# A nanobody against a bacterial PIN domain nuclease

The target, a bacterial PIN domain nuclease: MPQKRLGKYMPQKLKVYLDTSVPNAYFDQKDKTRKQITRDFWLKIRRSQIFISDLVIKEISATNNKKLRNKLLRLVKEFKILSTVDRKITKLAKEYVRRKIIPAKYLEDAIHIGVATVNHIDVLVSWNFEHIVKLKTKKEVNTTNLSLGYDELEIIEPAVF

The starting nanobody, numbered sequentially: QVQLQESGGGLVQAGGSLRLSCATSTHLSSIKYVAWFRQAPGKEREFVAVLRISSGSTDYANSVKNRFTISRDNAKNTVYLQMNSLKPEDTAVYYCAARLLDEPKTPDGPAINWGQGTQVTVSS

Structure prediction before any mutation:
Amino acid sequence: MPQKRLGKYMPQKLKVYLDTSVPNAYFDQKDKTRKQITRDFWLKIRRSQIFISDLVIKEISATNNKKLRNKLLRLVKEFKILSTVDRKITKLAKEYVRRKIIPAKYLEDAIHIGVATVNHIDVLVSWNFEHIVKLKTKKEVNTTNLSLGYDELEIIEPAVF
Amino acid sequence: QVQLQESGGGLVQAGGSLRLSCATSTHLSSIKYVAWFRQAPGKEREFVAVLRISSGSTDYANSVKNRFTISRDNAKNTVYLQMNSLKPEDTAVYYCAARLLDEPKTPDGPAINWGQGTQVTVSS
């Protein structure tokens, strides 16, 4: 059932998905500007419903520095974790690769987009300018999403939030 | 909720043109996007074109690019699909669909509003 909108319905919280680059930047010692923007973003998302995936947990768990790895796991502990074990997600991610939106070597980036799309996320937030947050990716992902019966996905970096 | 009414379908010879209309029951300013889809007998529904209302940006399926043009008339609350250089493979029921600007997604996906469809038949 739809939630109330503009005084008729209680507004539904915005659903926001974070790829691994966003929690990583929360503790970034090399780029203090990115760190500060990310920490400011953390304050802004209090009014949103925040999602990550088991892929984000896997990528964080591969962090070599144990102290940092534990800080990252604690940072994301309260977020909802979406499963990437779904044939619809794999099929969609492979379609992004087949259409040459995401290079095959970087299938995990396509999986972040796919899990967000299949789970009806409103906004994907990422610092990955190489593959995810770029004009070509935004346009071609959304053409693909519409063609397969999914809604458009907003893709932005934390500074734009 | 928004009601959508397609019109303008019919029978046309290959190489001909048709213009489909999608009249909306609300102002276009309340709509995030209007898209056209088509479905031929025995085939899956396929994307044709989208017009994003706020930005004015458009995208097209490769099969119709440079032949079809999506446009709008704000005064009439209507979105059009101009179809030129029609081919027999364009034969399908054409549906318009709209996403309202401020409507939240449901647990089962986006709240997309569909029209009833209009038949386009292209004869050789």

Every structure and outcome here comes from computation rather than measurement.

## Position 59 in CDR2

We begin with D59->S. Carrying it, the binder is predicted to bind far worse than the baseline, our starting design. D59 only grazes the target's K139, and with serine the model cannot place the binder reliably. So faint a contact hardly explains the drop.

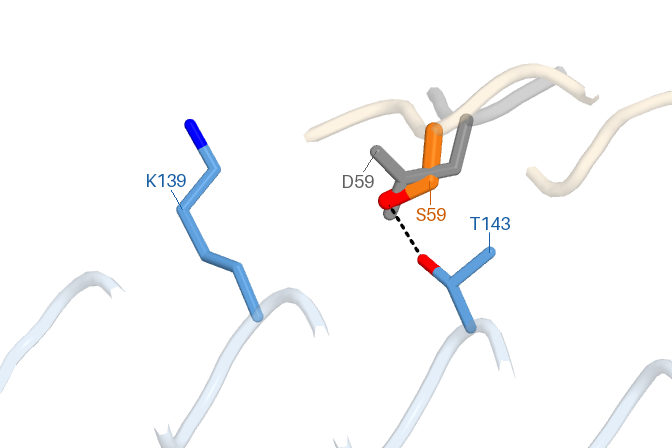
D59->S near the target's K139 and T143, with the old side chain gray, the new one orange and target residues blue. Dashes in these pictures mark polar contacts in a single prediction; only those that persist from model to model count as bonds in the text.

Trial 2 is D59->N, and the flag is a large predicted affinity loss. Asparagine keeps roughly the shape of aspartate without its charge, and again no dependable pose emerges. Perhaps attraction to the target's K139 helps hold this starting arrangement.

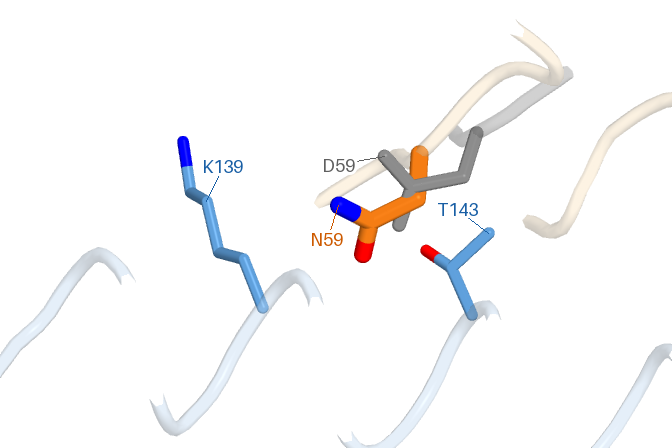
D59->N near the target's K139 and T143.

## CDR3 and its neighboring loops

In trial 3, Y33->P + D59->S + P107->L performs far worse than the baseline in the prediction. Y33, in CDR1, rests against the target's L146 and hydrogen-bonds to its D151, a bond proline cannot make. P107, in CDR3, only brushes the target's H120. The pose becomes uncertain, but D59->S does that alone, so we cannot judge the other mutations.

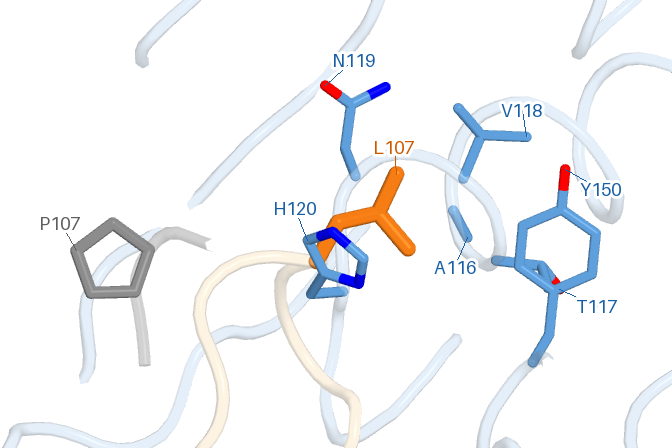
P107->L, overlaid on the earlier pose, near target residues including N119, H120 and Y150.

Carrying V50->R + D102->H + G109->S, the binder in trial 4 is much impaired in predicted binding. V50, in CDR2, lies against the target's L146, plausibly a poor place for a long, charged arginine. In CDR3, D102 has no lasting contact and G109 skims the target's H120. With no reliable pose, the cause stays open.

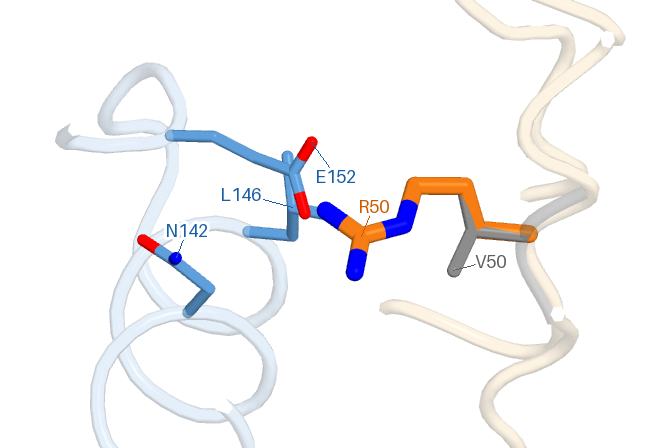
V50->R, overlaid on the earlier pose, near the target's N142, L146 and E152.

Trial 5, P107->D, is flagged as a predicted affinity gain. Where proline merely brushed the target's H120, aspartate forms a salt bridge with its K15. The pose shifts, bringing the binder's P104 against the target's L14, while the binder's K105 meets the target's D122 and hydrogen-bonds to it through its own backbone. The new charge pair probably helps seat the loop. This becomes the baseline.

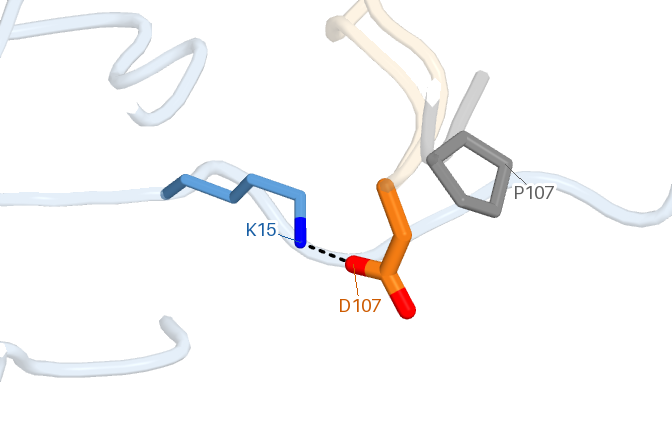
P107->D with the target's K15.

In trial 6, the P104->L variant is predicted to perform far worse than that baseline. Proline nestles against the target's Q12, K13 and L14, whereas leucine finds no stable partner. The binder shifts, and its K105 loses the contact with the target's H120 and the hydrogen bonds to I121 and D122. Its D107 gains a hydrogen bond to the target's Q12, but its D102 approaches the like-charged target D122. The rigid proline ring seems to shape this stretch of CDR3.

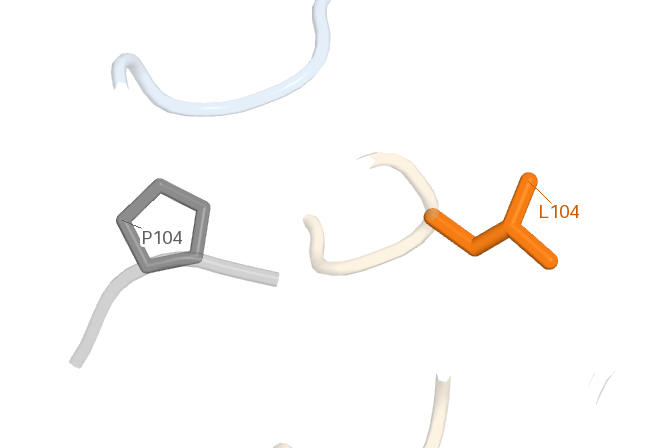
P104->L, with the old binder overlaid on the new pose and no target residue near enough to draw.

## CDR2 and the target helix around T143

Carrying S54->L + D59->S + A111->N, the binder in trial 7 is greatly improved in predicted binding. Positions 54 in CDR2 and 111 in CDR3 have no persistent target contact before or after. In the baseline, D59 now sits against the target's T143 and hydrogen-bonds to it, and serine keeps both interactions. Elsewhere, the binder's R52 settles against the target's E152, and the backbones of its T58 and K105 bond to the target's K139 and K15, respectively. The binder's Y33 leaves the target's L146.

We cannot credit any one mutation, but notice that D59->S, so costly in the starting design, is accommodated in this setting. All three mutations join D107 in the new baseline.

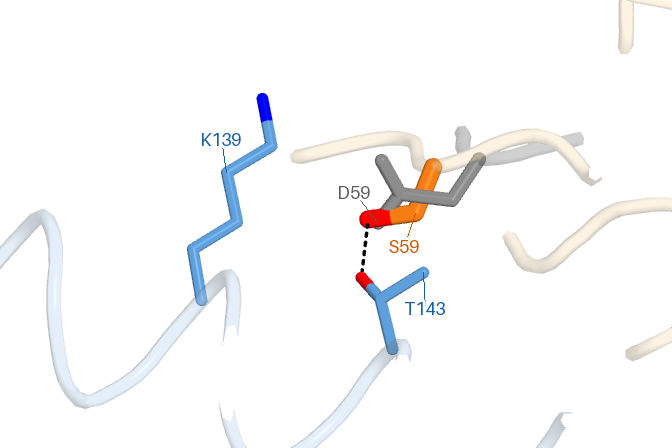
D59->S near the target's K139 and T143.

The flag on trial 8, S59->D + L101->R + D108->G, is a large predicted affinity loss. S59 was bonded to the target's T143; in CDR3, L101 had no regular partner and D108 just reached the target's H120. The model no longer settles on a pose, and this trial cannot separate the causes.

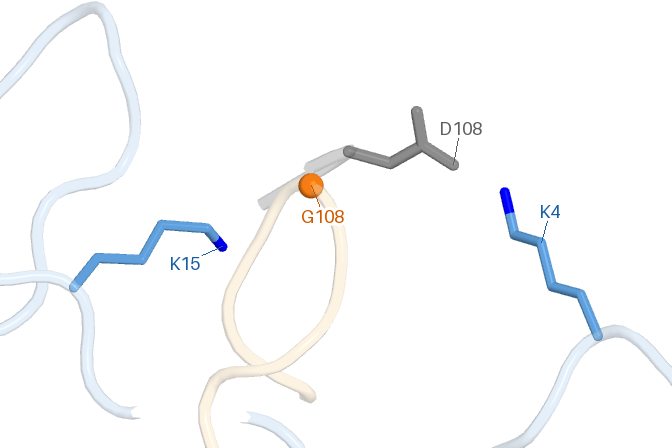
D108->G, overlaid on the earlier pose, near the target's K4 and K15.

In trial 9, S59->L performs far worse than the baseline in the model. Leucine still leans on the target's T143, but its side chain cannot hydrogen-bond. The binder's T58 loses its bond to the target's K139, and its Y33 and R52 lose their snug fit against the target's E152. New contacts, including a salt bridge from the binder's K32 to that glutamate, apparently do not compensate. I read this as a preference for a small polar group beside the helix.

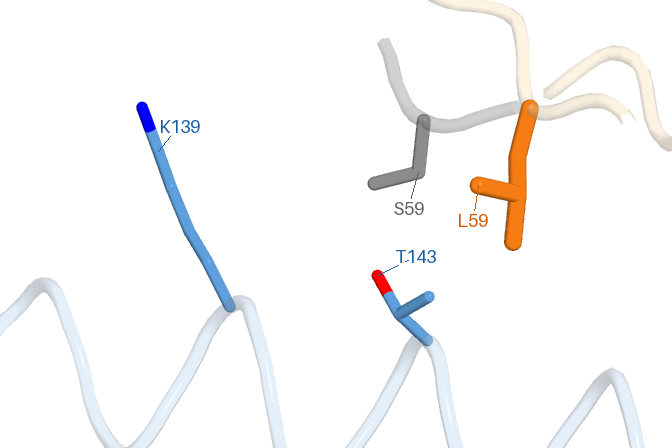
S59->L near the target's K139 and T143.

## The loops facing the target's D151 and K15

Carrying Y33->W + D107->E + P110->A, the binder in trial 10 is impaired in predicted binding. Tryptophan keeps tyrosine's contacts with the target's D151 and E152 and adds its L146. Alanine, like proline, lies against the target's D151. Glutamate, however, loses the salt bridge to the target's K15 and only grazes its H120. That is the likeliest cause, though it is not isolated, and it suggests that length matters as well as charge.

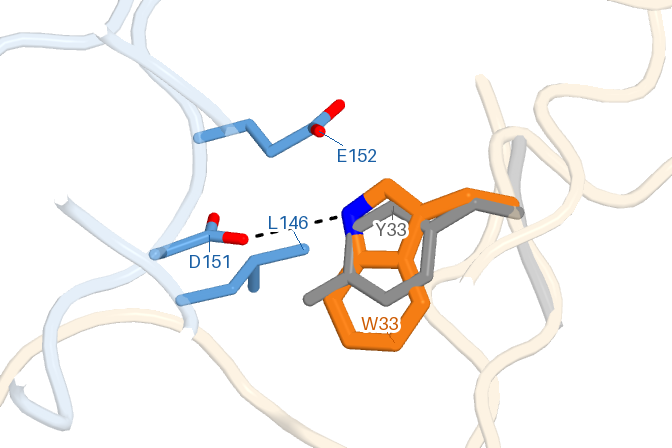
Y33->W with the target's L146, D151 and E152.

Trial 11, T58->H + G109->N + P110->E, is flagged for a large predicted affinity loss. No trustworthy pose remains. T58 bonded to the target's K139 through its backbone, which histidine could in principle also do, and G109 scarcely met the target's H120. P110 lay against the target's D151, where glutamate may bring repulsion.

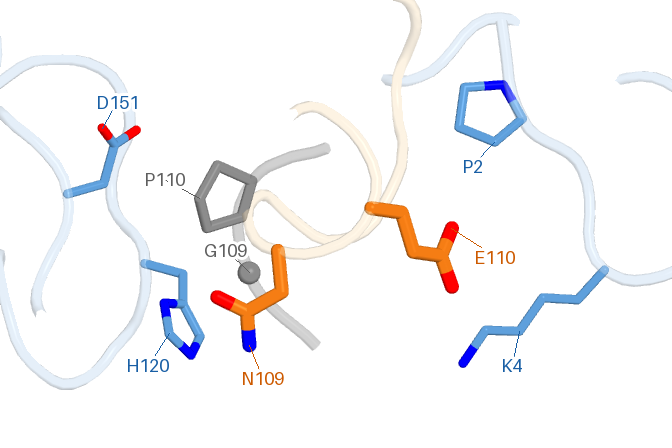
P110->E and G109->N, overlaid on the earlier pose, near the target's P2, K4, H120 and D151.

In trial 12, S59->E + R99->Y + I112->V is predicted to perform far worse than the baseline. The binder adopts a different pose. Position 59 trades the target's T143 for a salt bridge with its K139. In CDR3, position 99 gives up its salt bridge with the target's D151; tyrosine instead bonds to the backbone of the target's L146 and touches L146 and G149. V112 also reaches that glycine, where isoleucine had no partner. These new contacts seem a poor exchange for the old ones.

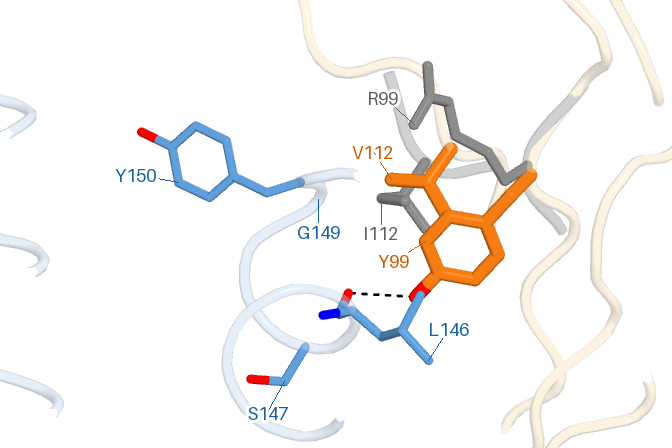
R99->Y and I112->V, with the old binder overlaid on the new pose, near the target's L146, S147, G149 and Y150.

Carrying G109->Y + P110->S + N111->S, the binder in trial 13 is sharply impaired in predicted binding. It cannot be placed with confidence. Of the old residues, only P110 made real contact, with the target's D151. Replacing a flexible glycine and a rigid proline together may reshape CDR3.

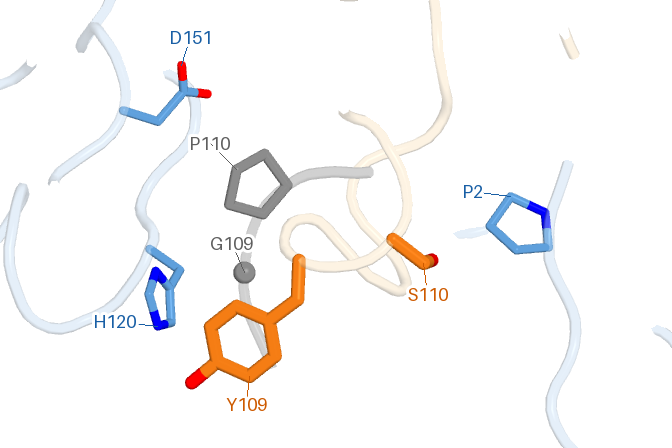
G109->Y and P110->S, overlaid on the earlier pose, near the target's P2, H120 and D151.

The flag on trial 14, S59->D + D102->G + D107->K, is a predicted affinity loss. Aspartate at 59 keeps the hydrogen bond to the target's T143 and adds contact with its K139, the binder's Y33 regains the target's L146, and position 102 stays unengaged. Lysine at 107 cannot pair with the target's K15 and only brushes its H120. As in trial 10, the lost salt bridge is a suspect, without proof.

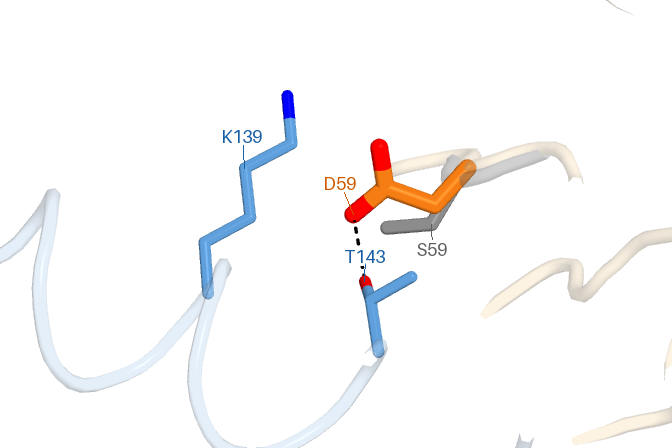
S59->D near the target's K139 and T143.

In trial 15, D108->G performs far worse than the baseline in the prediction. D108 has only a glancing contact with the target's H120, yet glycine leaves the pose unresolved. The contacts do not explain this; added loop flexibility or the lost negative charge might. This mutation alone could account for trial 8.

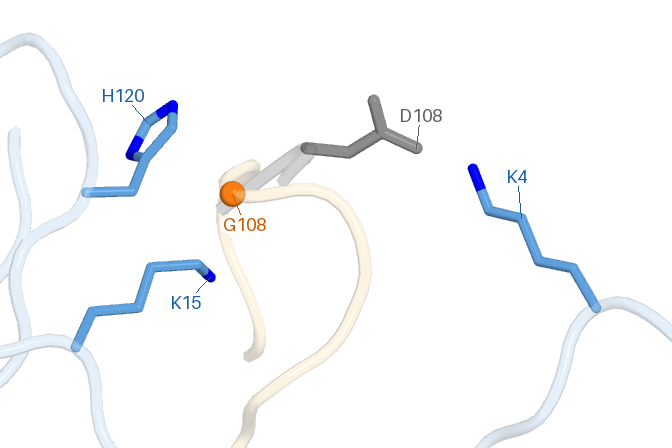
D108->G, overlaid on the earlier pose, near the target's K4, K15 and H120.

## The interface as a whole

The best design comes from trial 7 and carries S54->L + D59->S + P107->D + A111->N. It has a confidently modelled interface and is predicted to bind far better than the start.

Its sequence: QVQLQESGGGLVQAGGSLRLSCATSTHLSSIKYVAWFRQAPGKEREFVAVLRILSGSTSYANSVKNRFTISRDNAKNTVYLQMNSLKPEDTAVYYCAARLLDEPKTDDGPNINWGQGTQVTVSS

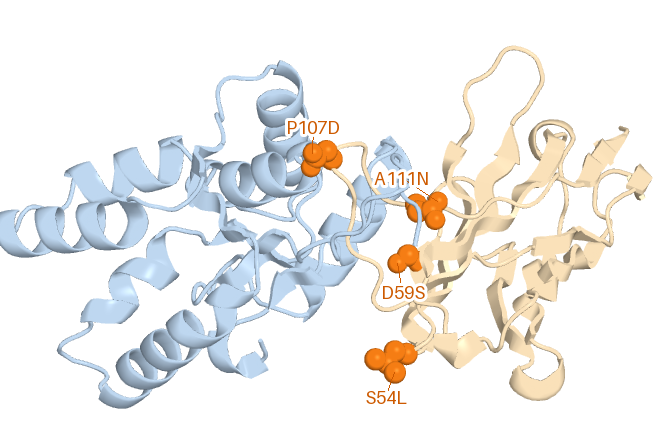
The final complex, with the target pale blue, the binder pale orange and side chains that differ from the start as orange spheres.

So what does this target want? The predictions favor a CDR3 with complementary charges: a short acid at 107 for the target's K15, and R99 and K105 for its D151. K105 also ties into the target's H120, I121 and D122, though it is never mutated here. Proline is favored at 104, against the target's Q12 to L14, and aspartate at 108 despite its faint contact.

Along the target's helix, the modelled interface uses the binder's hydrophobic F47 and V50 against L146, and the T58 backbone against K139. With the other retained mutations present, a small hydrogen-bonding serine at 59 suits the target's T143. The binder's Y33, R52 and P110 cover the target's acidic D151 and E152.

The predictions argue against leucine at 59 or 104 and glycine at 108. On weaker evidence from combined mutations, they also disfavor glutamate or lysine at 107, arginine at 50, tyrosine at 99, and replacing G109 and P110 together.